# Mutating a minibinder against a tRNA(Ile)-lysidine/2-thiocytidine synthase N-terminal domain-containing protein

Target, from Bacteroidota: MMEIPFNKNYSKWFVTDVIKAIEKYEMIPEGSNISVALSGGKDSITLLYILKYLQKYSHLSFHLSAIHIKTFSDYDSSVLSNYCESLEVPYFEDRLDTGGRQMKKSVCYMCARLKRGAMSRMLAEKGIDRAAFGHHATDVAETFLMNIFENKKSGSFSPVVGVPGSKLKIIRPMIYLEESLITKLHKSLNLPLLDQSCDYGECNVRKDYKSLIGLMEDKLGKKNLALRITASLENVDQTNLWKQ

Starting minibinder, 70 residues: MDVTPDDSIEELVEAHREVLRNSPDFRYSEEEIEKLADELEDGLEVLPSPKDRLAVVQIVAAEDGNYLFQ

Folding the sequences together gives this model.
């Protein structure tokens, strides 16, 4: 049996910032039905812990479940079902059905999109109205820089977005947390991990931008640039935006 | 976006092109639109289920070309 601590020493690391994001963007209306996109990586595993903590110990009132989409049906995902059982969270599992087909181009982010599509369909069929993703401020910053330099696009992804044609909304409750804090929580709480490599190779471009942020922090003598970039998206100078 | 499970992959990809052309948030070049459409087509071709294809198109429309993983 997995032992998951729920003590106030660790909650101080996340409660204020997670609740701040949830309330600012109205991510969790009273009684909402939320499922965590449980990929099994550090971020999703920690997100489930955080939401379970808030379900038990905060003013928020919501239903919580977790969903995992398998891409290759021969790996063992029991670490995830056991984790959910220990948290008393319903666990749903389905498979991305490709019929044995492979993409002609190995594109890491399209694989993620295919998984999110299968998850969105399954959640909509279950009447679940929120899918919670483990994206964080470091992801925001990386996507912002990638959008700027790769696509000449000024922006990143939203804390909340509706899925067209569906009642489902995607929420990102950890958007004010940086990756280093999530890593520290995961380790300190001794949370599990599903050890699964990316099937379509590594996303080297995102790794490059993560390294670039580190170099900028070193050069500028500043910490937490990812948090600063995230905050800047909420502090836009409307009078100096160029005409689109 | 008006798409249904009955739409062919070609129809779904064309619907996505129209989303990109009409984006209120970003002006895509035709080259960028075709690159994104080709990527979507490649992804949709591995999904035998029309419901899964539709769900992917809806998710991709929500992401508006942003780089997201996991």
């Amino acid at each position: 049996m997995m032992e998951i601590p729920f003590n106030k020493n660790y909650s101080k690391w996340f409660v204020t910032d997670v609740i701040k994001a949830i309330e600012k963007y109205e991510m969790i209306p009273e009684g909402s039905n939320i499922s965590v996109a449980l990929s099994g990586g550090k971020d999703s595993i920690t997100l489930l812990y955080i939401l379970k903590y808030l379900q038990k110990y905060s003013h928020l009132s919501f239903h919580l479940s977790a969903i995992h989409i398998k891409t290759f049906s021969d790996y063992d995902s029991s670490v995830l079902s056991n984790y959910c059982e220990s948290l008393e969270v319903p666990y749903f599992e389905d498979r991305l059905d490709t019929g044995g087909r492979q993409m002609k181009k190995s594109v890491c982010y399209m694989c993620a999109r295919l998984k999110r599509g299968a998850m969105s369909r399954m959640l909509a069929e279950k009447g679940i109205d929120r899918a919670a993703f483990g994206h964080h401020a470091t992801d925001v910053a990386e996507t912002f820089l990638m959008n700027i330099f790769e696509n000449k696009k000024s922006g990143s992804f939203s804390p909340v977005v509706g899925v067209p044609g569906s009642k489902l909304k995607i929420i990102r409750p950890m958007i004010y947390l940086e990756e280093s804090l999530i890593t520290k929580l995961h380790k300190s709480l001794n949370l599990p991990l599903l050890d699964q490599s990316c099937d379509y190779g590594e996303c080297n471009v995102r790794k490059d931008y993560k390294s670039l942020i580190g170099l900028m922090e070193d050069k500028l003598g500043k910490k937490n640039l990812a948090l600063r970039i995230t905050a800047s998206l909420e502090n836009v100078d409307q009078t100096n935006l160029w005409k689109q | 976006m008006d798409v249904t499970p009955d739409d062919s992959i070609e129809e779904l990809v064309e619907a996505h092109r129209e989303v990109l052309r009409n984006s209120p948030d970003f002006r895509y070049s035709e080259e960028e639109i075709e690159k994104l459409a080709d990527e979507l087509e490649d992804g949709l071709e591995v999904l035998p289920s029309p419901k899964d294809r539709l769900a992917v198109v809806q998710i991709v429309a929500a992401e508006d070309g942003n780089y997201l993983f996991q």

All structures and binding outcomes were estimated by computation, and none was measured.

## The central loop, helix 3 and the tail

Round 1 introduced P48S and Q70P. Binder Pro48 had rested on target Asp97 and Thr98, while Gln70 only grazed the target. The variant was predicted to bind more strongly than the starting design and became the parent sequence. Ser48 hydrogen-bonded to target Asp97 and Arg101, whereas Pro70 remained peripheral. Serine offers a hydroxyl and a backbone NH that proline lacks, a plausible explanation, although neither mutation was tested alone.

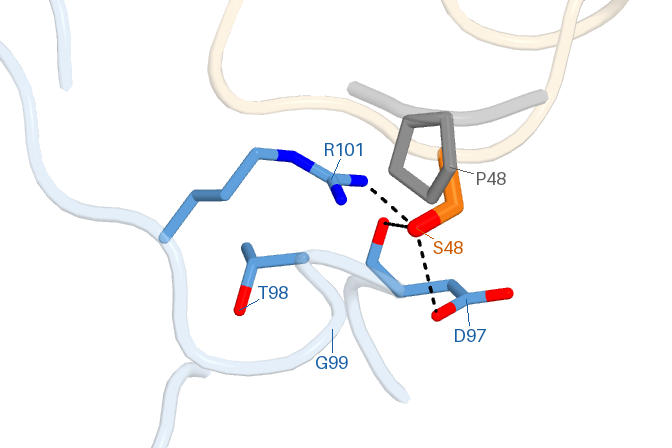
P48S near target Asp97, Thr98, Gly99 and Arg101, with the old side chain gray, the new one orange and target residues blue. Throughout, dashed lines are the polar contacts of just the one model drawn; a bond that most other predictions lack is treated as absent in the text.

Round 2 made V60A in helix 3, where valine had packed against target Arg113. Stronger binding than the parent sequence was expected, and the mutation was carried forward. Ala60 kept that contact, while binder Tyr28 and Glu39 picked up target Lys153 and Tyr109, respectively. The smaller side chain may have let the binder seat more comfortably.

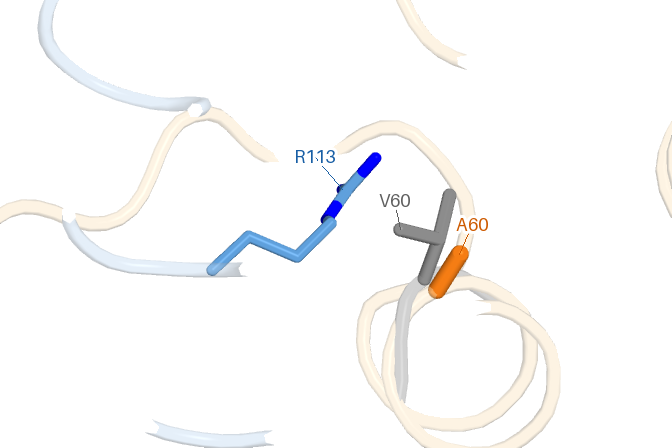
V60A beside target Arg113.

Round 3 combined L68Q and P70S in the tail. Leu68 had packed on target Phe157 and made a backbone hydrogen bond to Arg116; Pro70 had only brushed the surface. Modelled target engagement was comparable to that of the parent sequence, which was kept. Neither new residue held a steady contact, suggesting that these positions contributed little.

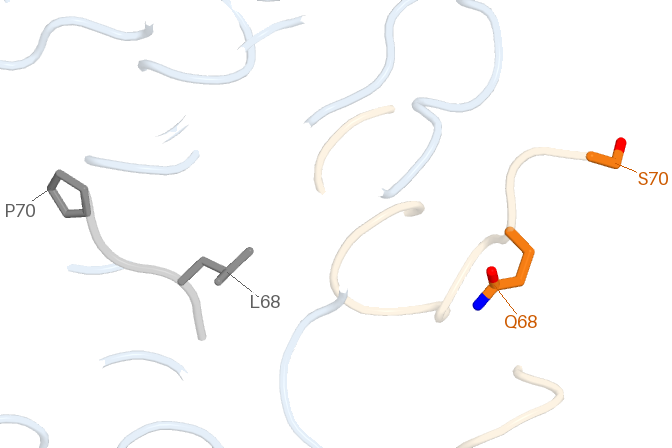
L68Q and P70S, with the old binder laid onto the new pose and no target residue close enough to draw.

## Helix 2 and the flanking contacts

Round 4 introduced D42W and G43W. Asp42 had packed on target Met103 and Lys104 and hydrogen-bonded to the backbone of Lys104 and Lys105. Gly43 had lain in faint contact with target Met103, Met110 and Leu114. With both tryptophans in place, the binder was predicted to bind far worse, and they were discarded. Trp42 kept only Met103, while Trp43 packed on Met110 and Leu114. Lost hydrogen bonds, crowding or both probably outweighed the added hydrophobic contact.

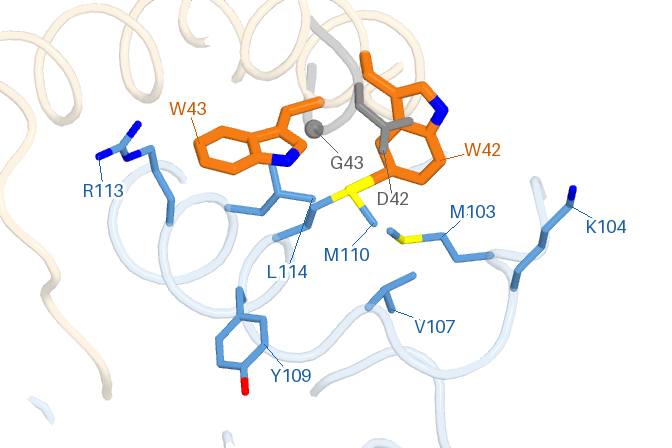
D42W and G43W near target Met103, Lys104, Met110 and Leu114.

Round 5 paired F26R with A62S. Phe26 had lain on target Lys153, Ser154 and Gly155, and Ala62 on Val161. Computed affinity came out even with the parent sequence, which stayed. Arg26 had no stable contact, while Ser62 touched target Val161 and Val163. The aromatic contact seemed dispensable, unless the serine offset its loss.

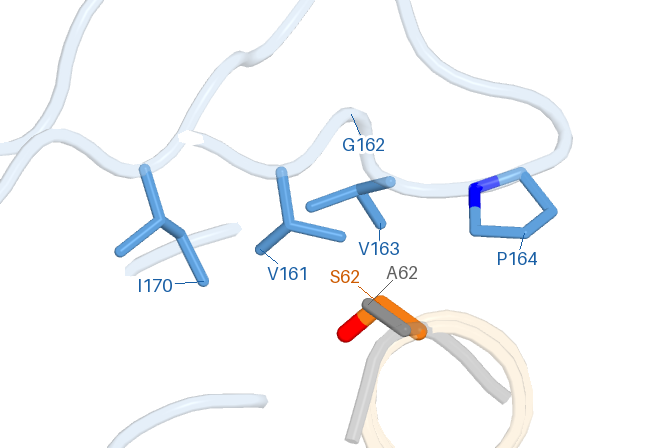
A62S beside target Val161, Val163 and Pro164.

Round 6 tested N66W, replacing an asparagine that touched target Thr143 and hydrogen-bonded to Asn147. The variant was predicted to be neither stronger nor weaker and was not adopted. Trp66 spread across target Asn147, Gly155, Ser156 and Phe157, apparently trading the hydrogen bond for packing of similar value.

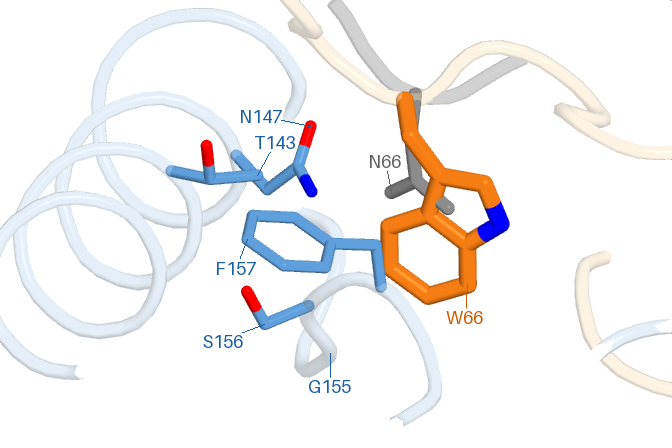
N66W among target Thr143, Asn147, Gly155, Ser156 and Phe157.

Round 7 made E39D, shortening a helix 2 glutamate that packed against and hydrogen-bonded to target Tyr109. Binding was expected to be on par with the parent sequence, so Glu39 stayed. Asp39 preserved both interactions and also touched target Met110, suggesting that either acid could serve Tyr109.

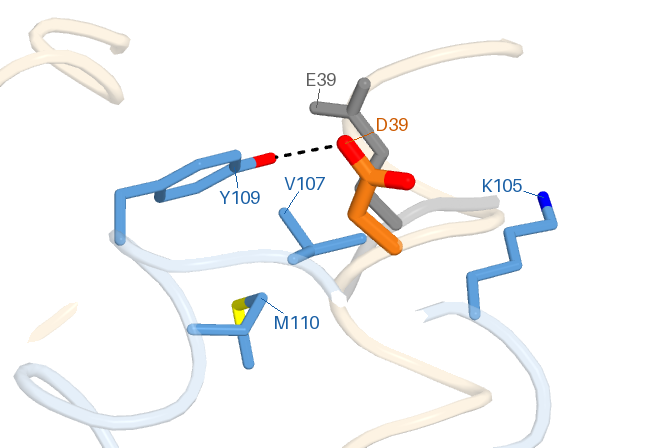
E39D near target Lys105, Tyr109 and Met110.

## Around target Arg113 and Lys153

Round 8 combined Y28W and V56T. Tyr28 had packed on target Lys153, and Val56 on Arg113 and Leu114. Predicted engagement was little changed, and neither mutation was retained. Trp28 still met Lys153, while Thr56 kept Arg113 but lost Leu114. The swaps may have been tolerated because one remained aromatic and the other preserved valine's branched shape.

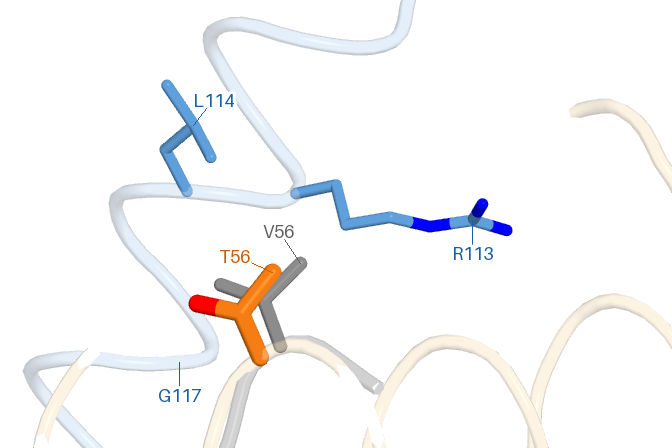
V56T near target Arg113, Leu114 and Gly117.

Round 9 introduced A60Y and Y67L. Ala60 had touched target Arg113, while Tyr67 had packed on Tyr109 and Met146 and hydrogen-bonded through its backbone to Thr143. With these mutations, the binder was modelled as binding worse, and the parent sequence stood. Tyr60 still met Arg113, but Leu67 lost the tyrosine's contacts, and binder Asp42 lost contacts with target Met103 and Lys104. Bulk at position 60, a weakened tail anchor or both could have been responsible.

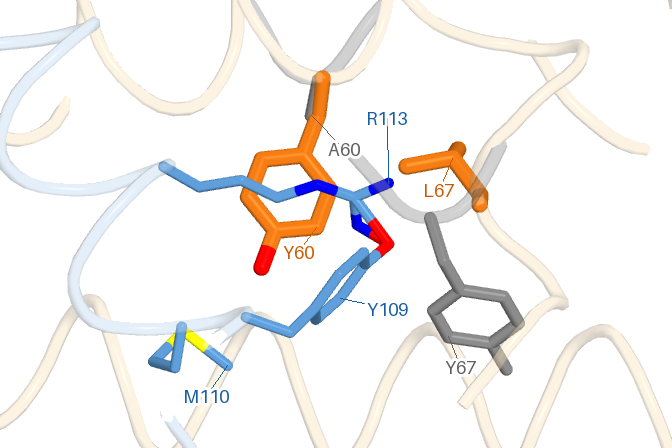
A60Y and Y67L near target Tyr109, Met110 and Arg113, with the old binder laid onto the new pose.

Round 10 tested R27F, at a loop arginine that had rested against target Gln244. Computed affinity came out level, and the mutation was set aside. Phe27 gave up that contact and hydrogen-bonded through its backbone to target Lys153, suggesting that this side chain mattered little.

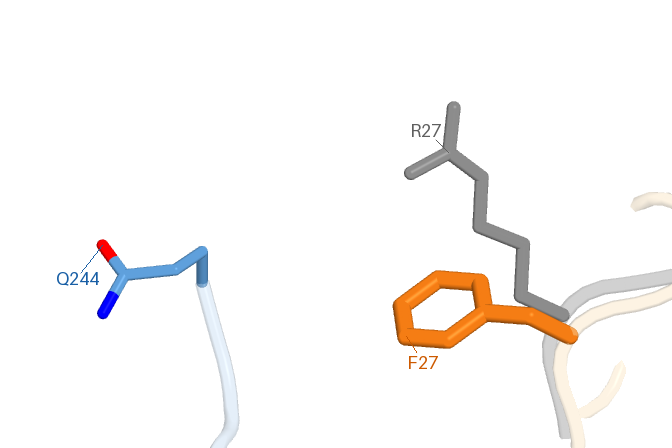
R27F near target Gln244.

Round 11 paired D25L with E39D. Asp25 had only skimmed target Gln244, and Glu39 had engaged Tyr109. The variant was predicted to be the stronger binder and became the parent sequence. Leu25 made no lasting contact, while Asp39 held target Tyr109, touched Met110 and formed a salt bridge with Lys105. Because E39D alone had made no difference, the gain apparently required D25L, by itself or in combination. Contacts at position 25 did not explain it.

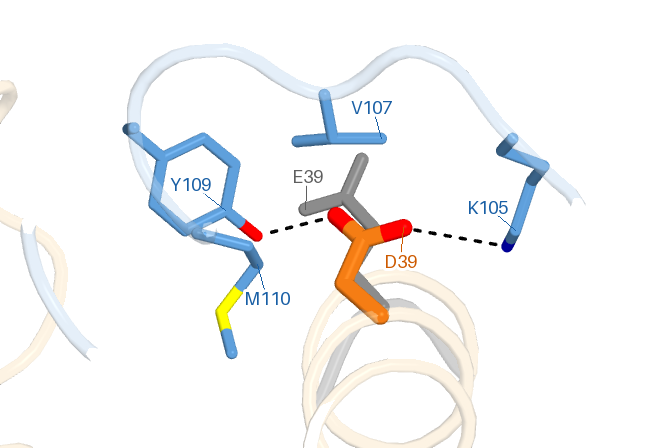
E39D beside target Lys105, Val107, Tyr109 and Met110.

## Helices 2 and 3 and their adjoining loops

Round 12 introduced E32D and A55K. Glu32 had formed a salt bridge with target Lys153, and Ala55 had packed on Gly117 and Arg121. Weaker binding than the parent sequence was expected, and the pair was dropped. Asp32 lost the salt bridge, while Lys55 lay against target Gly117, Ser120 and Arg121. The shorter acid may have fallen out of reach, and the long, positive lysine may have fitted poorly beside an arginine.

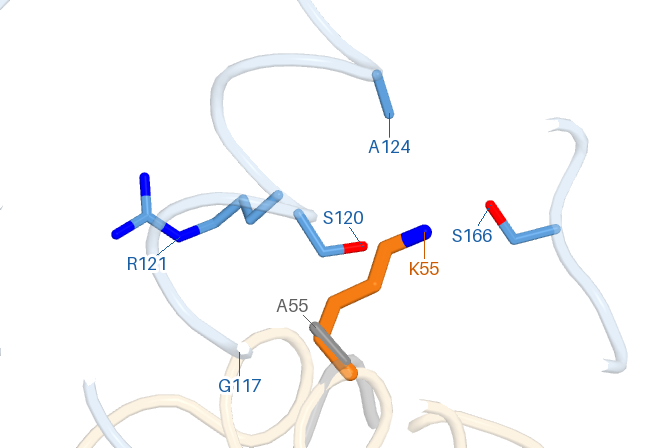
A55K near target Gly117, Ser120 and Arg121.

Round 13 combined L47K and V56D. Leu47 had packed on target Leu96 and Leu114, and Val56 on Arg113 and Leu114. Modelled engagement was greatly reduced, and the variant was rejected. No reliable bound arrangement emerged, so new contacts could not be assigned. Placing charges against the hydrophobic patch around Leu114 was the likely cause.

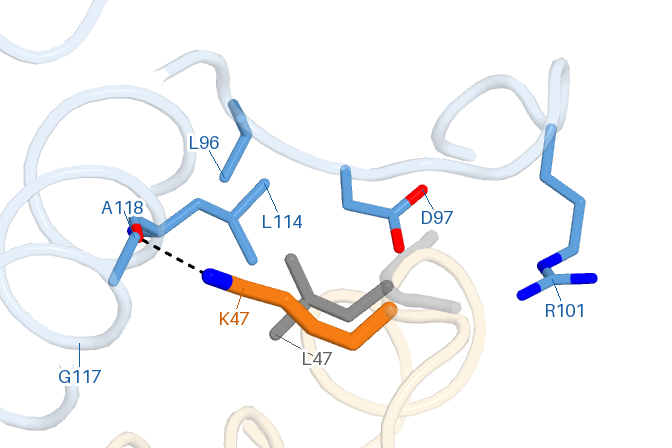
L47K near target Leu96, Asp97, Arg101 and Leu114.

Round 14 made G43E and Q58V. Gly43 had sat just off target Met103, Met110 and Leu114, and Gln58 had touched Gly165. With this pair, the binder was predicted to bind much worse, and the parent sequence remained. The binder shifted: Glu43 packed on target Met110 and Leu114 and formed a salt bridge with Arg113, while Val58 met Val163 and Pro164. Together with round 4, this suggested little room at position 43, although both rounds included a second mutation.

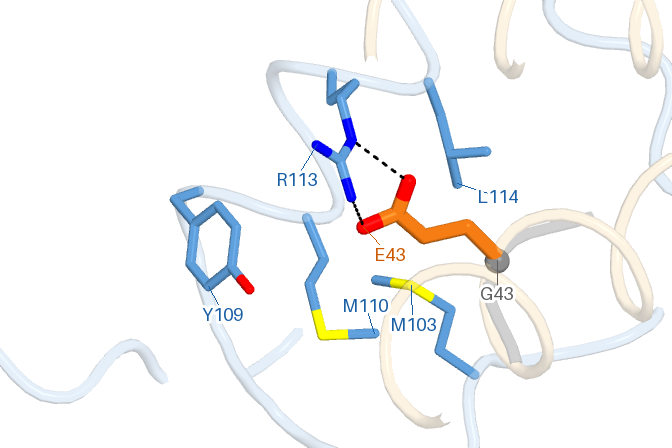
G43E among target Met103, Met110, Arg113 and Leu114.

Round 15 introduced V56A and I59A. Val56 had contacted target Arg113 and Leu114, and Ile59 had packed on Arg116, Ser120 and Val163. Computed affinity came out far behind the parent sequence, and neither mutation was kept. Ala56 only grazed the target, and Ala59 retained just Arg116. Trimming both branched side chains probably left the middle of the interface underpacked.

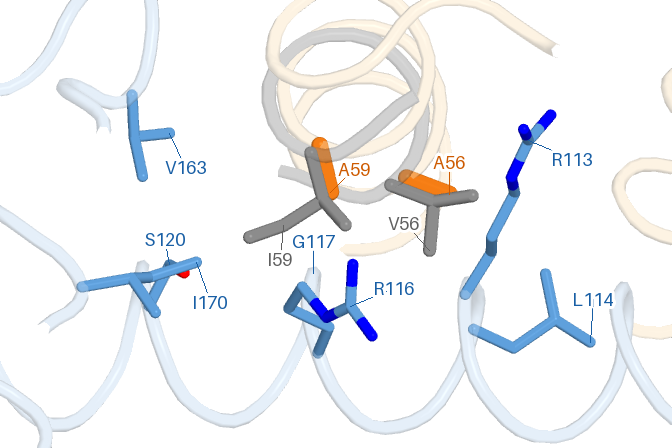
V56A and I59A near target Arg113, Leu114, Arg116, Ser120 and Val163.

Round 16 paired L47F with A55I. Leu47 had rested on target Leu96 and Leu114, and Ala55 on Gly117 and Arg121. The variant was predicted to be much the weaker binder and was discarded. Both new residues kept those partners, but the binder moved, losing its Glu32 salt bridge to target Lys153 and bringing its Asp52 close to the like-charged target Asp97. One or both side chains were probably too large.

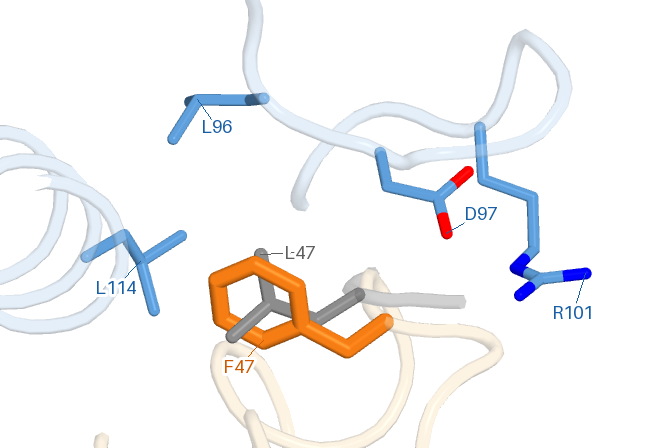
L47F near target Leu96, Asp97, Arg101 and Leu114.

Round 17 tested D64F, just after helix 3, where Asp64 had made a backbone hydrogen bond to target Arg113. Binding was expected to be weaker, and the parent sequence was retained. Phe64 found no steady partner, and binder Ala62 and Tyr67 lost target Val161 and Met146, respectively. Aspartate may have suited the basic surroundings or helped shape the loop.

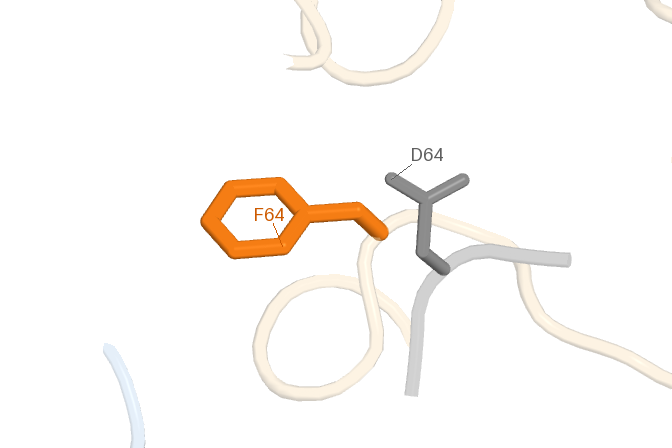
D64F, with no target residue close enough to draw.

## The final interface

The best design came from round 11 and carried D25L, E39D, P48S, V60A and Q70P. It had a confidently modelled interface and was predicted to bind far better than the starting design.

Final sequence: MDVTPDDSIEELVEAHREVLRNSPLFRYSEEEIEKLADDLEDGLEVLSSPKDRLAVVQIAAAEDGNYLFP

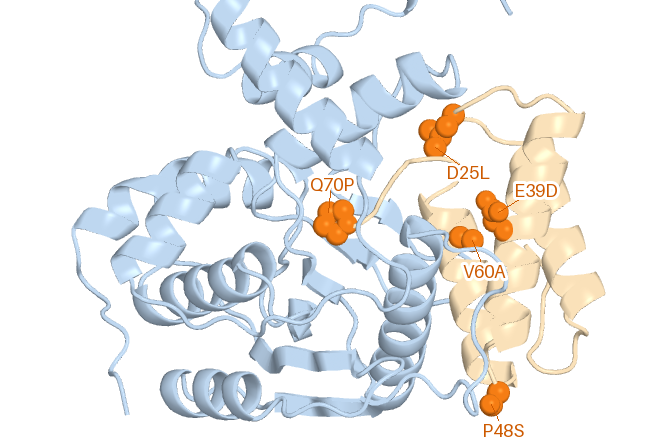
The final complex, with the target pale blue, the binder pale orange and side chains that differ from the start as orange spheres.

## What the predictions favored

The predictions favored a closely fitted hydrophobic center, with binder Leu47 and Val56 on target Leu114 and binder Ile59 against target Arg116, Ser120 and Val163. Threonine was tolerated at binder position 56. Small residues were preferred nearby, namely Gly43, Ala55 and Ala60, although only the preference at position 60 was isolated by a single mutation.

Around that center, the favored binder offered polar groups to a largely basic surface. Its Ser48 bonded to target Asp97 and Arg101, its Asp42 to the backbone of target Lys104 and Lys105, and its Asp39 to target Tyr109 and Lys105. Binder Glu32 paired with target Lys153, and Asp64 was preferred over phenylalanine. An aromatic Tyr67 appeared to anchor the tail near target Met146. The binder's Asp52 and Glu63 salt bridges and Phe69 packing were never tested by mutation.

Binder positions 26–28, 62, 66, 68 and 70 accepted changes, and Leu25 helped in the company of Asp39 for unclear reasons. The predictions argued against charges at binder positions 47 and 56 together, added bulk at 43, 47 or 55, and trimming 56 and 59 together.